The target is amidase effector protein 4 of a type VI secretion system from Massilia, possibly a single domain of it. The site is made mostly of loops, where prolines and tyrosines lie among amides and acids. A binder must cover these rings while satisfying polar groups that would otherwise bond to water.

Target sequence: MKIPFALLRKHFLDTDSVGRDELFHFIGRPELVPDPNFYNTCAIRLSLALLGAGLPNPGVWPIKGGKYKGRAIETMQRKLSHWLVLQLGQPEKFTSGEDAEAKIGSRHGIVSFFSIYGDNNPQGHIAIVSVDRWGRYLRCGNEIDGTATGCYWSSREVWFWELH

Starting design, an 82-residue minibinder: NSLSEESKRFLRLLEAVEKGNASPEQIKELIEMIIKNGQFPDYLQEEYGKKNPKAFRKFFKALQKGASDEELQREFKKLVLQ

All structures and outcomes here come from computation, not from an assay. Each step makes two swaps in the binder and is compared with the best design so far.

## Step 1: positions 45 and 78

Glutamine 45, which grazes target Tyr117, goes to alanine, and lysine 78, with no lasting contact, to glutamate. Computed binding is essentially unchanged. Ala45 brushes target Tyr117 and Asn142 while Glu78 stays clear, so neither original side chain seems essential.

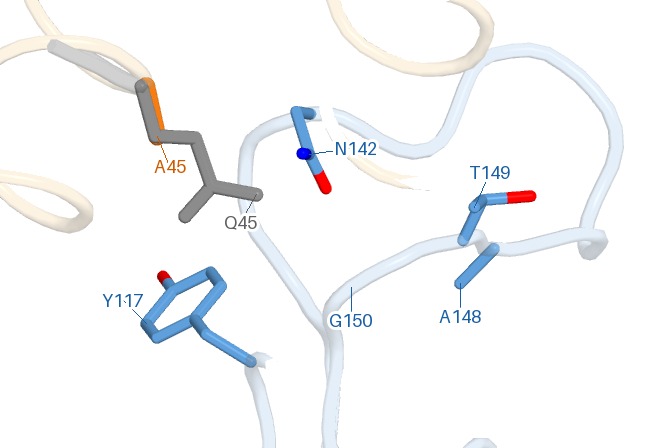
Glutamine 45 to alanine near target Tyr117 and Asn142, with the old side chain gray, the new one orange and target residues blue. Dashes in these pictures mark polar contacts in a single prediction; the text goes by what most predictions agree on, which may be fewer bonds.

## Step 2: positions 7 and 36

Serine 7 to phenylalanine comes with lysine 36 to asparagine. The serine, in helix 1, hydrogen-bonds to target Asp35 and Asn37 and rests on Pro36; the lysine skims target Pro122. The variant is far less likely to bind, by the model, and cannot be placed reliably. A bulky ring in a small polar slot is the likelier cause.

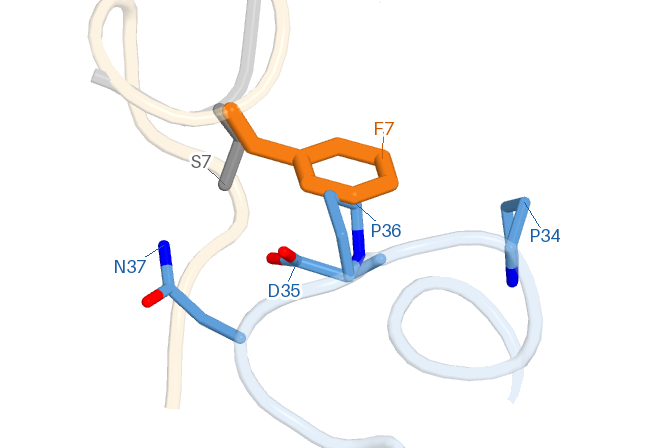
Serine 7 to phenylalanine, overlaid on the earlier pose beside target Asp35, Pro36 and Asn37.

## Step 3: positions 10 and 11

Phenylalanine 10 to leucine and leucine 11 to histidine alter two helix 1 residues lying against target Pro36. The pair is predicted to bind worse. Both replacements still reach the proline, but smaller or more polar side chains may cover its nonpolar ring less well.

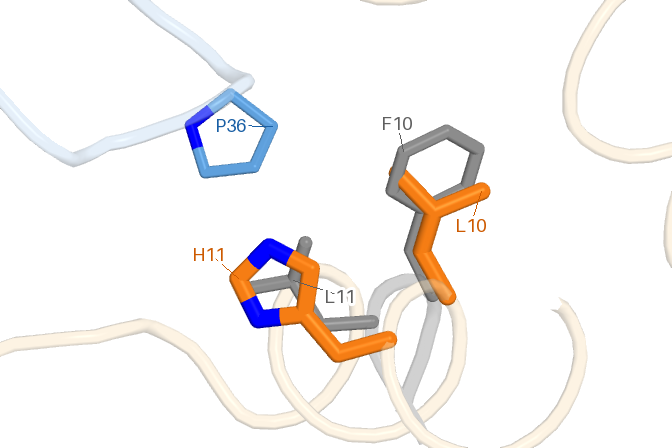
Phenylalanine 10 to leucine and leucine 11 to histidine at target Pro36.

## Step 4: positions 37 and 53

The swaps are asparagine 37 to serine and proline 53 to histidine. The binder's loop asparagine hydrogen-bonds to target Asn37, and the proline grazes target Asn142. Computed binding goes down. Ser37 only brushes target Asn37 and Pro122, and His53 makes no stable contact. The lost hydrogen bond is a plausible reason.

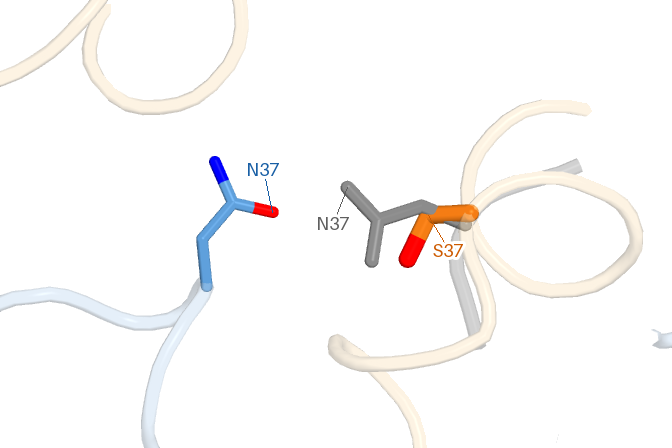
Asparagine 37 to serine opposite target Asn37.

## Step 5: positions 43 and 57

Tyrosine 43, set against target Pro36 and Tyr39, goes to isoleucine; arginine 57, lightly touching target Asn142, goes to glutamine. The predicted effect is strongly negative, and no dependable complex emerges. Isoleucine probably cannot replace a flat ring spanning two target residues, though the swaps are not tested separately.

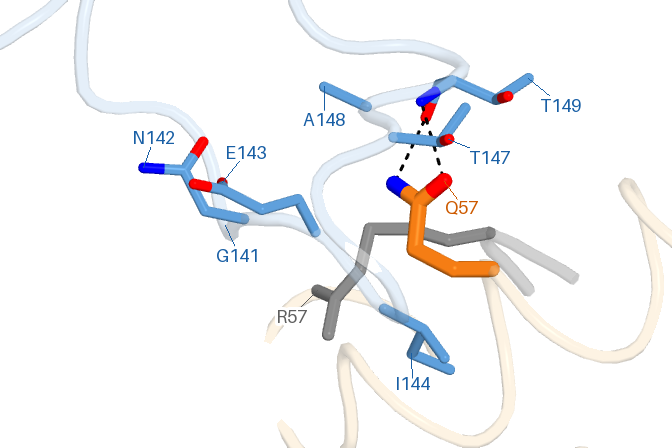
Arginine 57 to glutamine near target Asn142 and Thr149.

## Step 6: positions 45 and 46

In helix 3, glutamine 45 to glutamate joins glutamate 46 to asparagine. The former residue grazes target Tyr117 and the latter leans on target Tyr39. The predicted effect is about neutral. Glu45 gains a hydrogen bond to target Tyr117 and Asn46 keeps the contact with target Tyr39, so an extra bond need not bring a benefit.

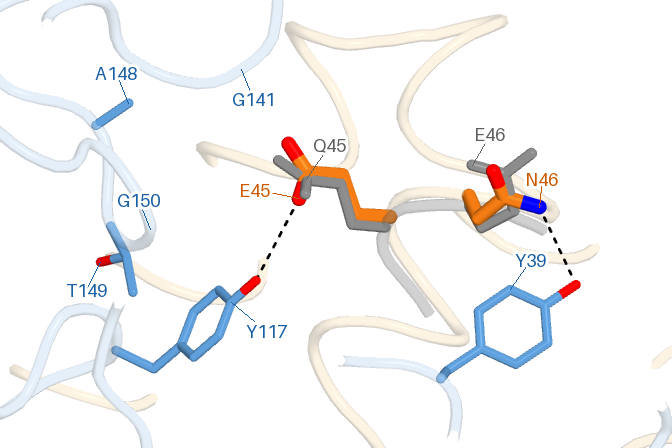
Glutamine 45 to glutamate and glutamate 46 to asparagine, with target Tyr117 and Tyr39.

## Step 7: positions 38 and 46

Glycine 38, whose backbone bonds to target Gln123, goes to alanine, and glutamate 46, against target Tyr39, to aspartate. Computed binding holds roughly level. Both contacts persist, Ala38 also presses on target Gln123, and binder Asn37 gains a backbone bond to target Asn121. There appears to be room for a methyl group, with no clear reward.

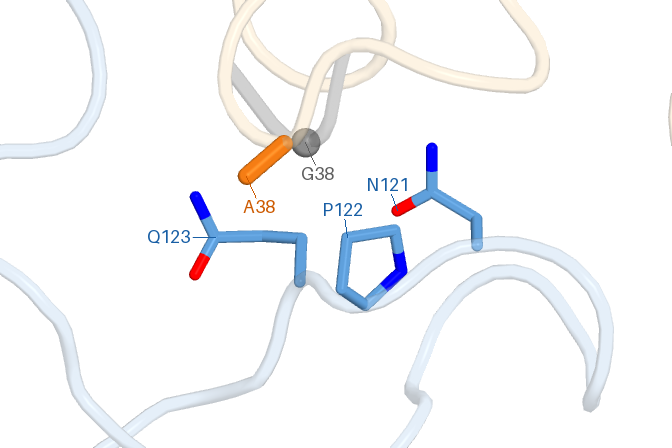
Glycine 38 to alanine beside target Asn121, Pro122 and Gln123.

## Step 8: positions 50 and 57

Lysine 50 to proline changes a residue away from the interface, and arginine 57 to asparagine one skimming target Asn142. By the model, binding is about as likely as before. Asn57 brushes target Asn142 and Thr149. Binder Gln64 gains hydrogen bonds to target Ser154 and the Ile116 backbone, while binder Phe56 leaves target Tyr117. Arg57 looks dispensable, which points toward the loss of binder Tyr43 in step 5.

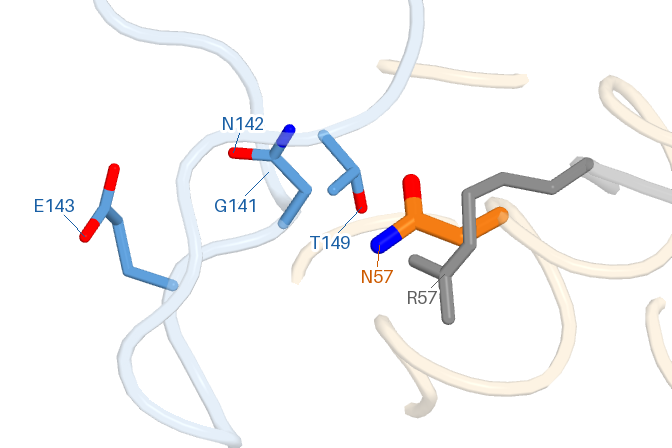
Arginine 57 to asparagine near target Asn142 and Thr149.

## Step 9: positions 35 and 40

Isoleucine 35, whose backbone bonds to target Asn121, goes to lysine. Phenylalanine 40, resting on target Pro36 and Asn37, goes to tyrosine. The variant is predicted to bind about equally well. The backbone bond survives, Tyr40 retains only the proline contact, and binder Gln64 settles against target Tyr117. Keeping the main-chain bond and an aromatic ring may suffice.

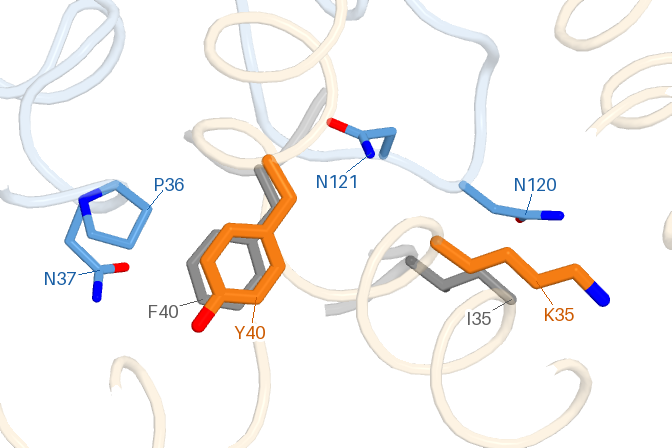
Isoleucine 35 to lysine and phenylalanine 40 to tyrosine, with target Pro36, Asn37 and Asn121.

## Step 10: positions 10 and 11

Phenylalanine 10 to serine and leucine 11 to serine replace two residues covering target Pro36. Computed binding goes down sharply, leaving no trustworthy pose. Together with step 3, this suggests that the proline needs a substantial nonpolar cover, although the binder's own fold could also suffer.

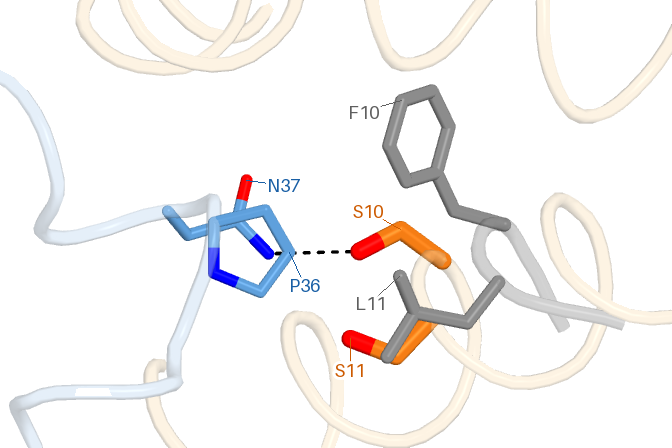
Phenylalanine 10 to serine and leucine 11 to serine near target Pro36 and Asn37.

## Step 11: positions 2 and 41

Serine 2, grazing target Glu31, goes to histidine, and proline 41, against target Tyr117 in helix 3, to leucine. The pair is expected to hurt greatly. His2 finds no lasting partner. Leu41 still meets target Tyr117, but binder Asp42, Phe56 and Gln64 lose contact with target Tyr39, Tyr117 and Gly118, respectively. The larger leucine may wedge the surfaces apart.

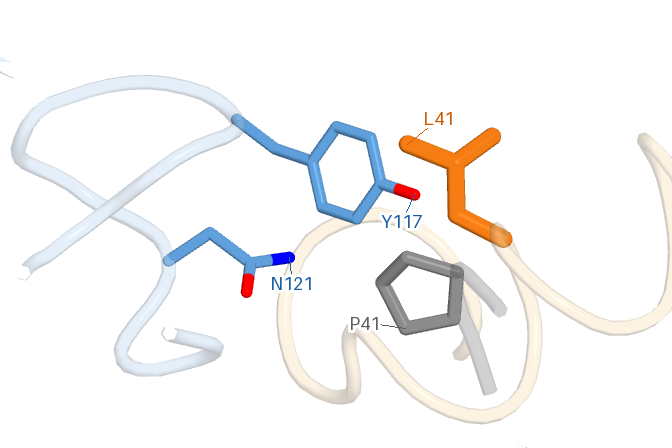
Proline 41 to leucine beside target Tyr117 and Asn121.

## Step 12: positions 7 and 42

Serine 7 to tyrosine accompanies aspartate 42 to leucine. The serine bonds to target Asp35 and Asn37; the aspartate bonds to target Asn40 and Tyr117 and touches Tyr39. The design is predicted to bind much worse, and its placement is uncertain. Either swap could be responsible: position 7 again receives a ring, and leucine cannot make the carboxylate's hydrogen bonds.

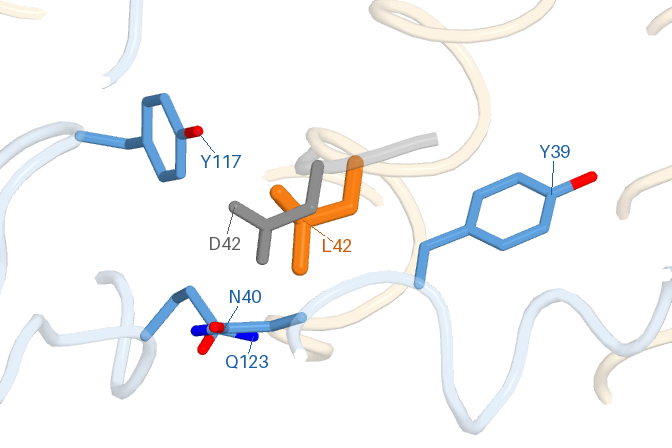
Aspartate 42 to leucine among target Tyr39, Asn40, Tyr117 and Gln123.

## Step 13: positions 6 and 11

Glutamate 6 to valine and leucine 11 to valine alter residues that graze target Asn37 and cover target Pro36, respectively. The model rates binding less likely. Val6 keeps its light contact and binder Arg57 now leans on target Asn142, but Val11 scarcely reaches the proline. Position 11 probably needs leucine's length as well as its nonpolar character.

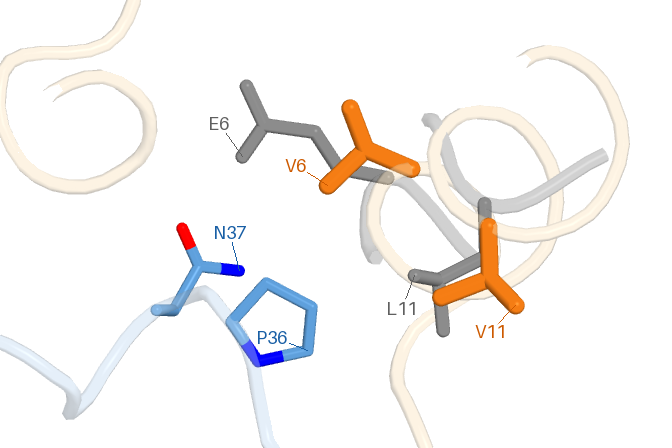
Leucine 11 to valine and glutamate 6 to valine near target Pro36 and Asn37.

## Step 14: positions 37 and 43

Asparagine 37, bonded to target Asn37, goes to aspartate, and tyrosine 43, against target Pro36 and Tyr39, to tryptophan. The predicted effect is heavily negative, with no reliable binding arrangement. Aspartate gives up the amide's hydrogen-bond donor, and tryptophan may be too large. Each position also changed in an earlier unfavorable pair, so the blame cannot be divided.

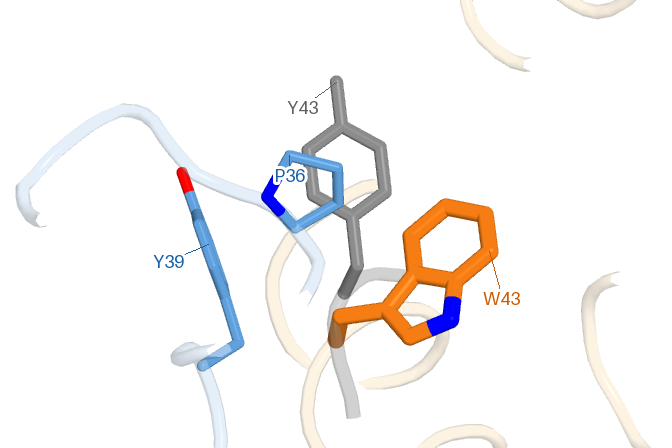
Tyrosine 43 to tryptophan, overlaid on the earlier pose by target Pro36 and Tyr39.

## Step 15: positions 41 and 45

Proline 41 to threonine comes with glutamine 45 to lysine. The proline rests on target Tyr117, which the glutamine only grazes. Computed binding goes up, and this becomes the best design so far, the first to displace the start. Thr41 keeps the tyrosine contact and bonds to target Asn121, while Lys45 bonds to target Tyr117. Binder Ile34 loses its backbone bond to target Asn121, and binder Gln64 leaves target Gly118. Compact, polar threonine may fit where leucine did not. Glu45 made a similar bond without benefit, though lysine's positive charge could matter here.

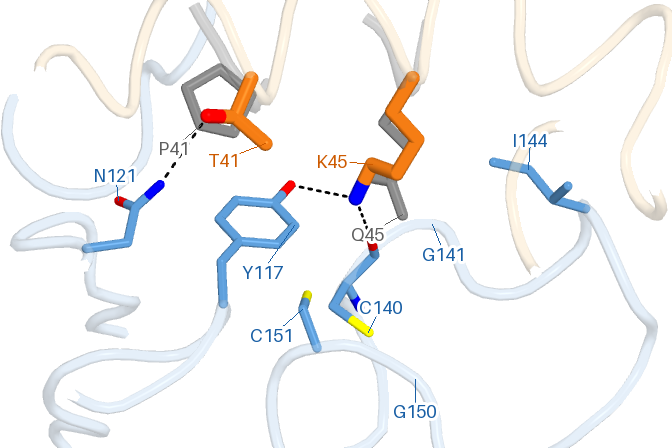
Proline 41 to threonine and glutamine 45 to lysine, with target Tyr117 and Asn121.

## Step 16: positions 39 and 46

With Thr41 and Lys45 in place, glutamine 39 goes to asparagine and glutamate 46 to leucine. The glutamine touches target Asn37, Phe38 and Asn40 and bonds to the backbone of target Tyr39 and Asn40; the glutamate leans on target Tyr39. The pair is expected to help, and both swaps are kept. Asn39 instead touches target Asn37 and bonds to its backbone, and binder Gly38 regains its backbone bond to target Gln123. Leu46 may suit the target Tyr39 ring better than the polar residues tried there, but neither swap is isolated.

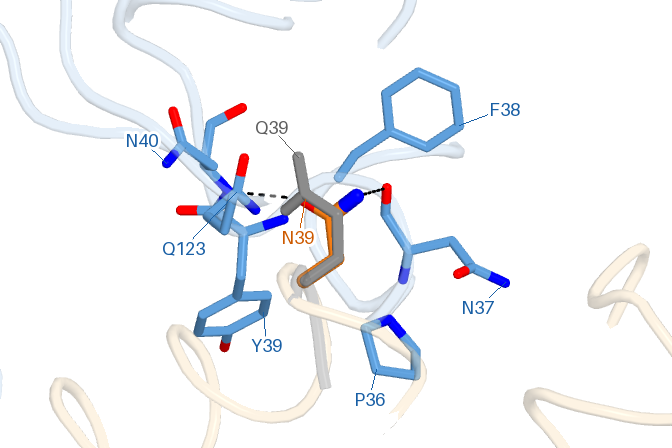
Glutamine 39 to asparagine beside target Asn37, Phe38, Tyr39 and Asn40.

## What the predictions favor

The best design overall carries Asn39, Thr41, Lys45 and Leu46, all in helix 3. It is predicted to bind far better than the start, with a confidently modelled interface that also includes a salt bridge from binder Arg57 to target Asp145.

Final sequence: NSLSEESKRFLRLLEAVEKGNASPEQIKELIEMIIKNGNFTDYLKLEYGKKNPKAFRKFFKALQKGASDEELQREFKKLVLQ

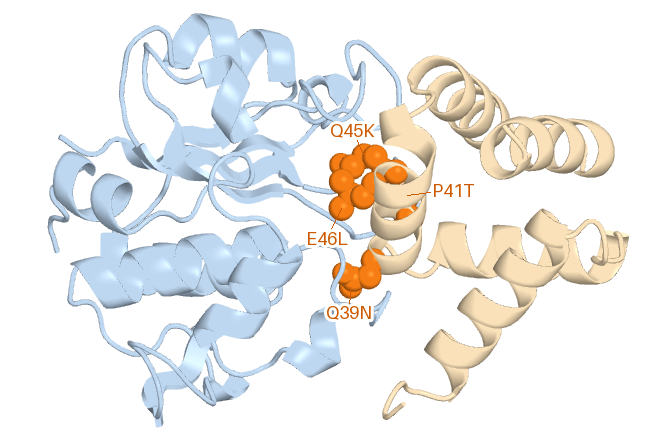
The final complex, with the target pale blue, the binder pale orange and side chains that differ from the start as orange spheres.

Because swaps came in pairs, preferences at single positions remain inferences. The predictions favor a broad nonpolar and aromatic cover over target Pro36, supplied by binder Phe10, Leu11, Phe40 and Tyr43. The last of these also meets target Tyr39, alongside binder Leu46.

Around that patch they favor compact hydrogen-bonding side chains: binder Ser7, Asn37 and Asn39 toward target Asn37, binder Thr41 toward target Asn121, and binder Asp42 toward target Asn40, Tyr117 and Gln123. Binder Lys45 adds a bond to target Tyr117.

The binder changes to avoid are rings at position 7, smaller or polar residues at 10 and 11, leucine at 41 or 42, and the tested replacements for Asn37 and Tyr43. Positions 35, 45, 50 and 78 appear more tolerant.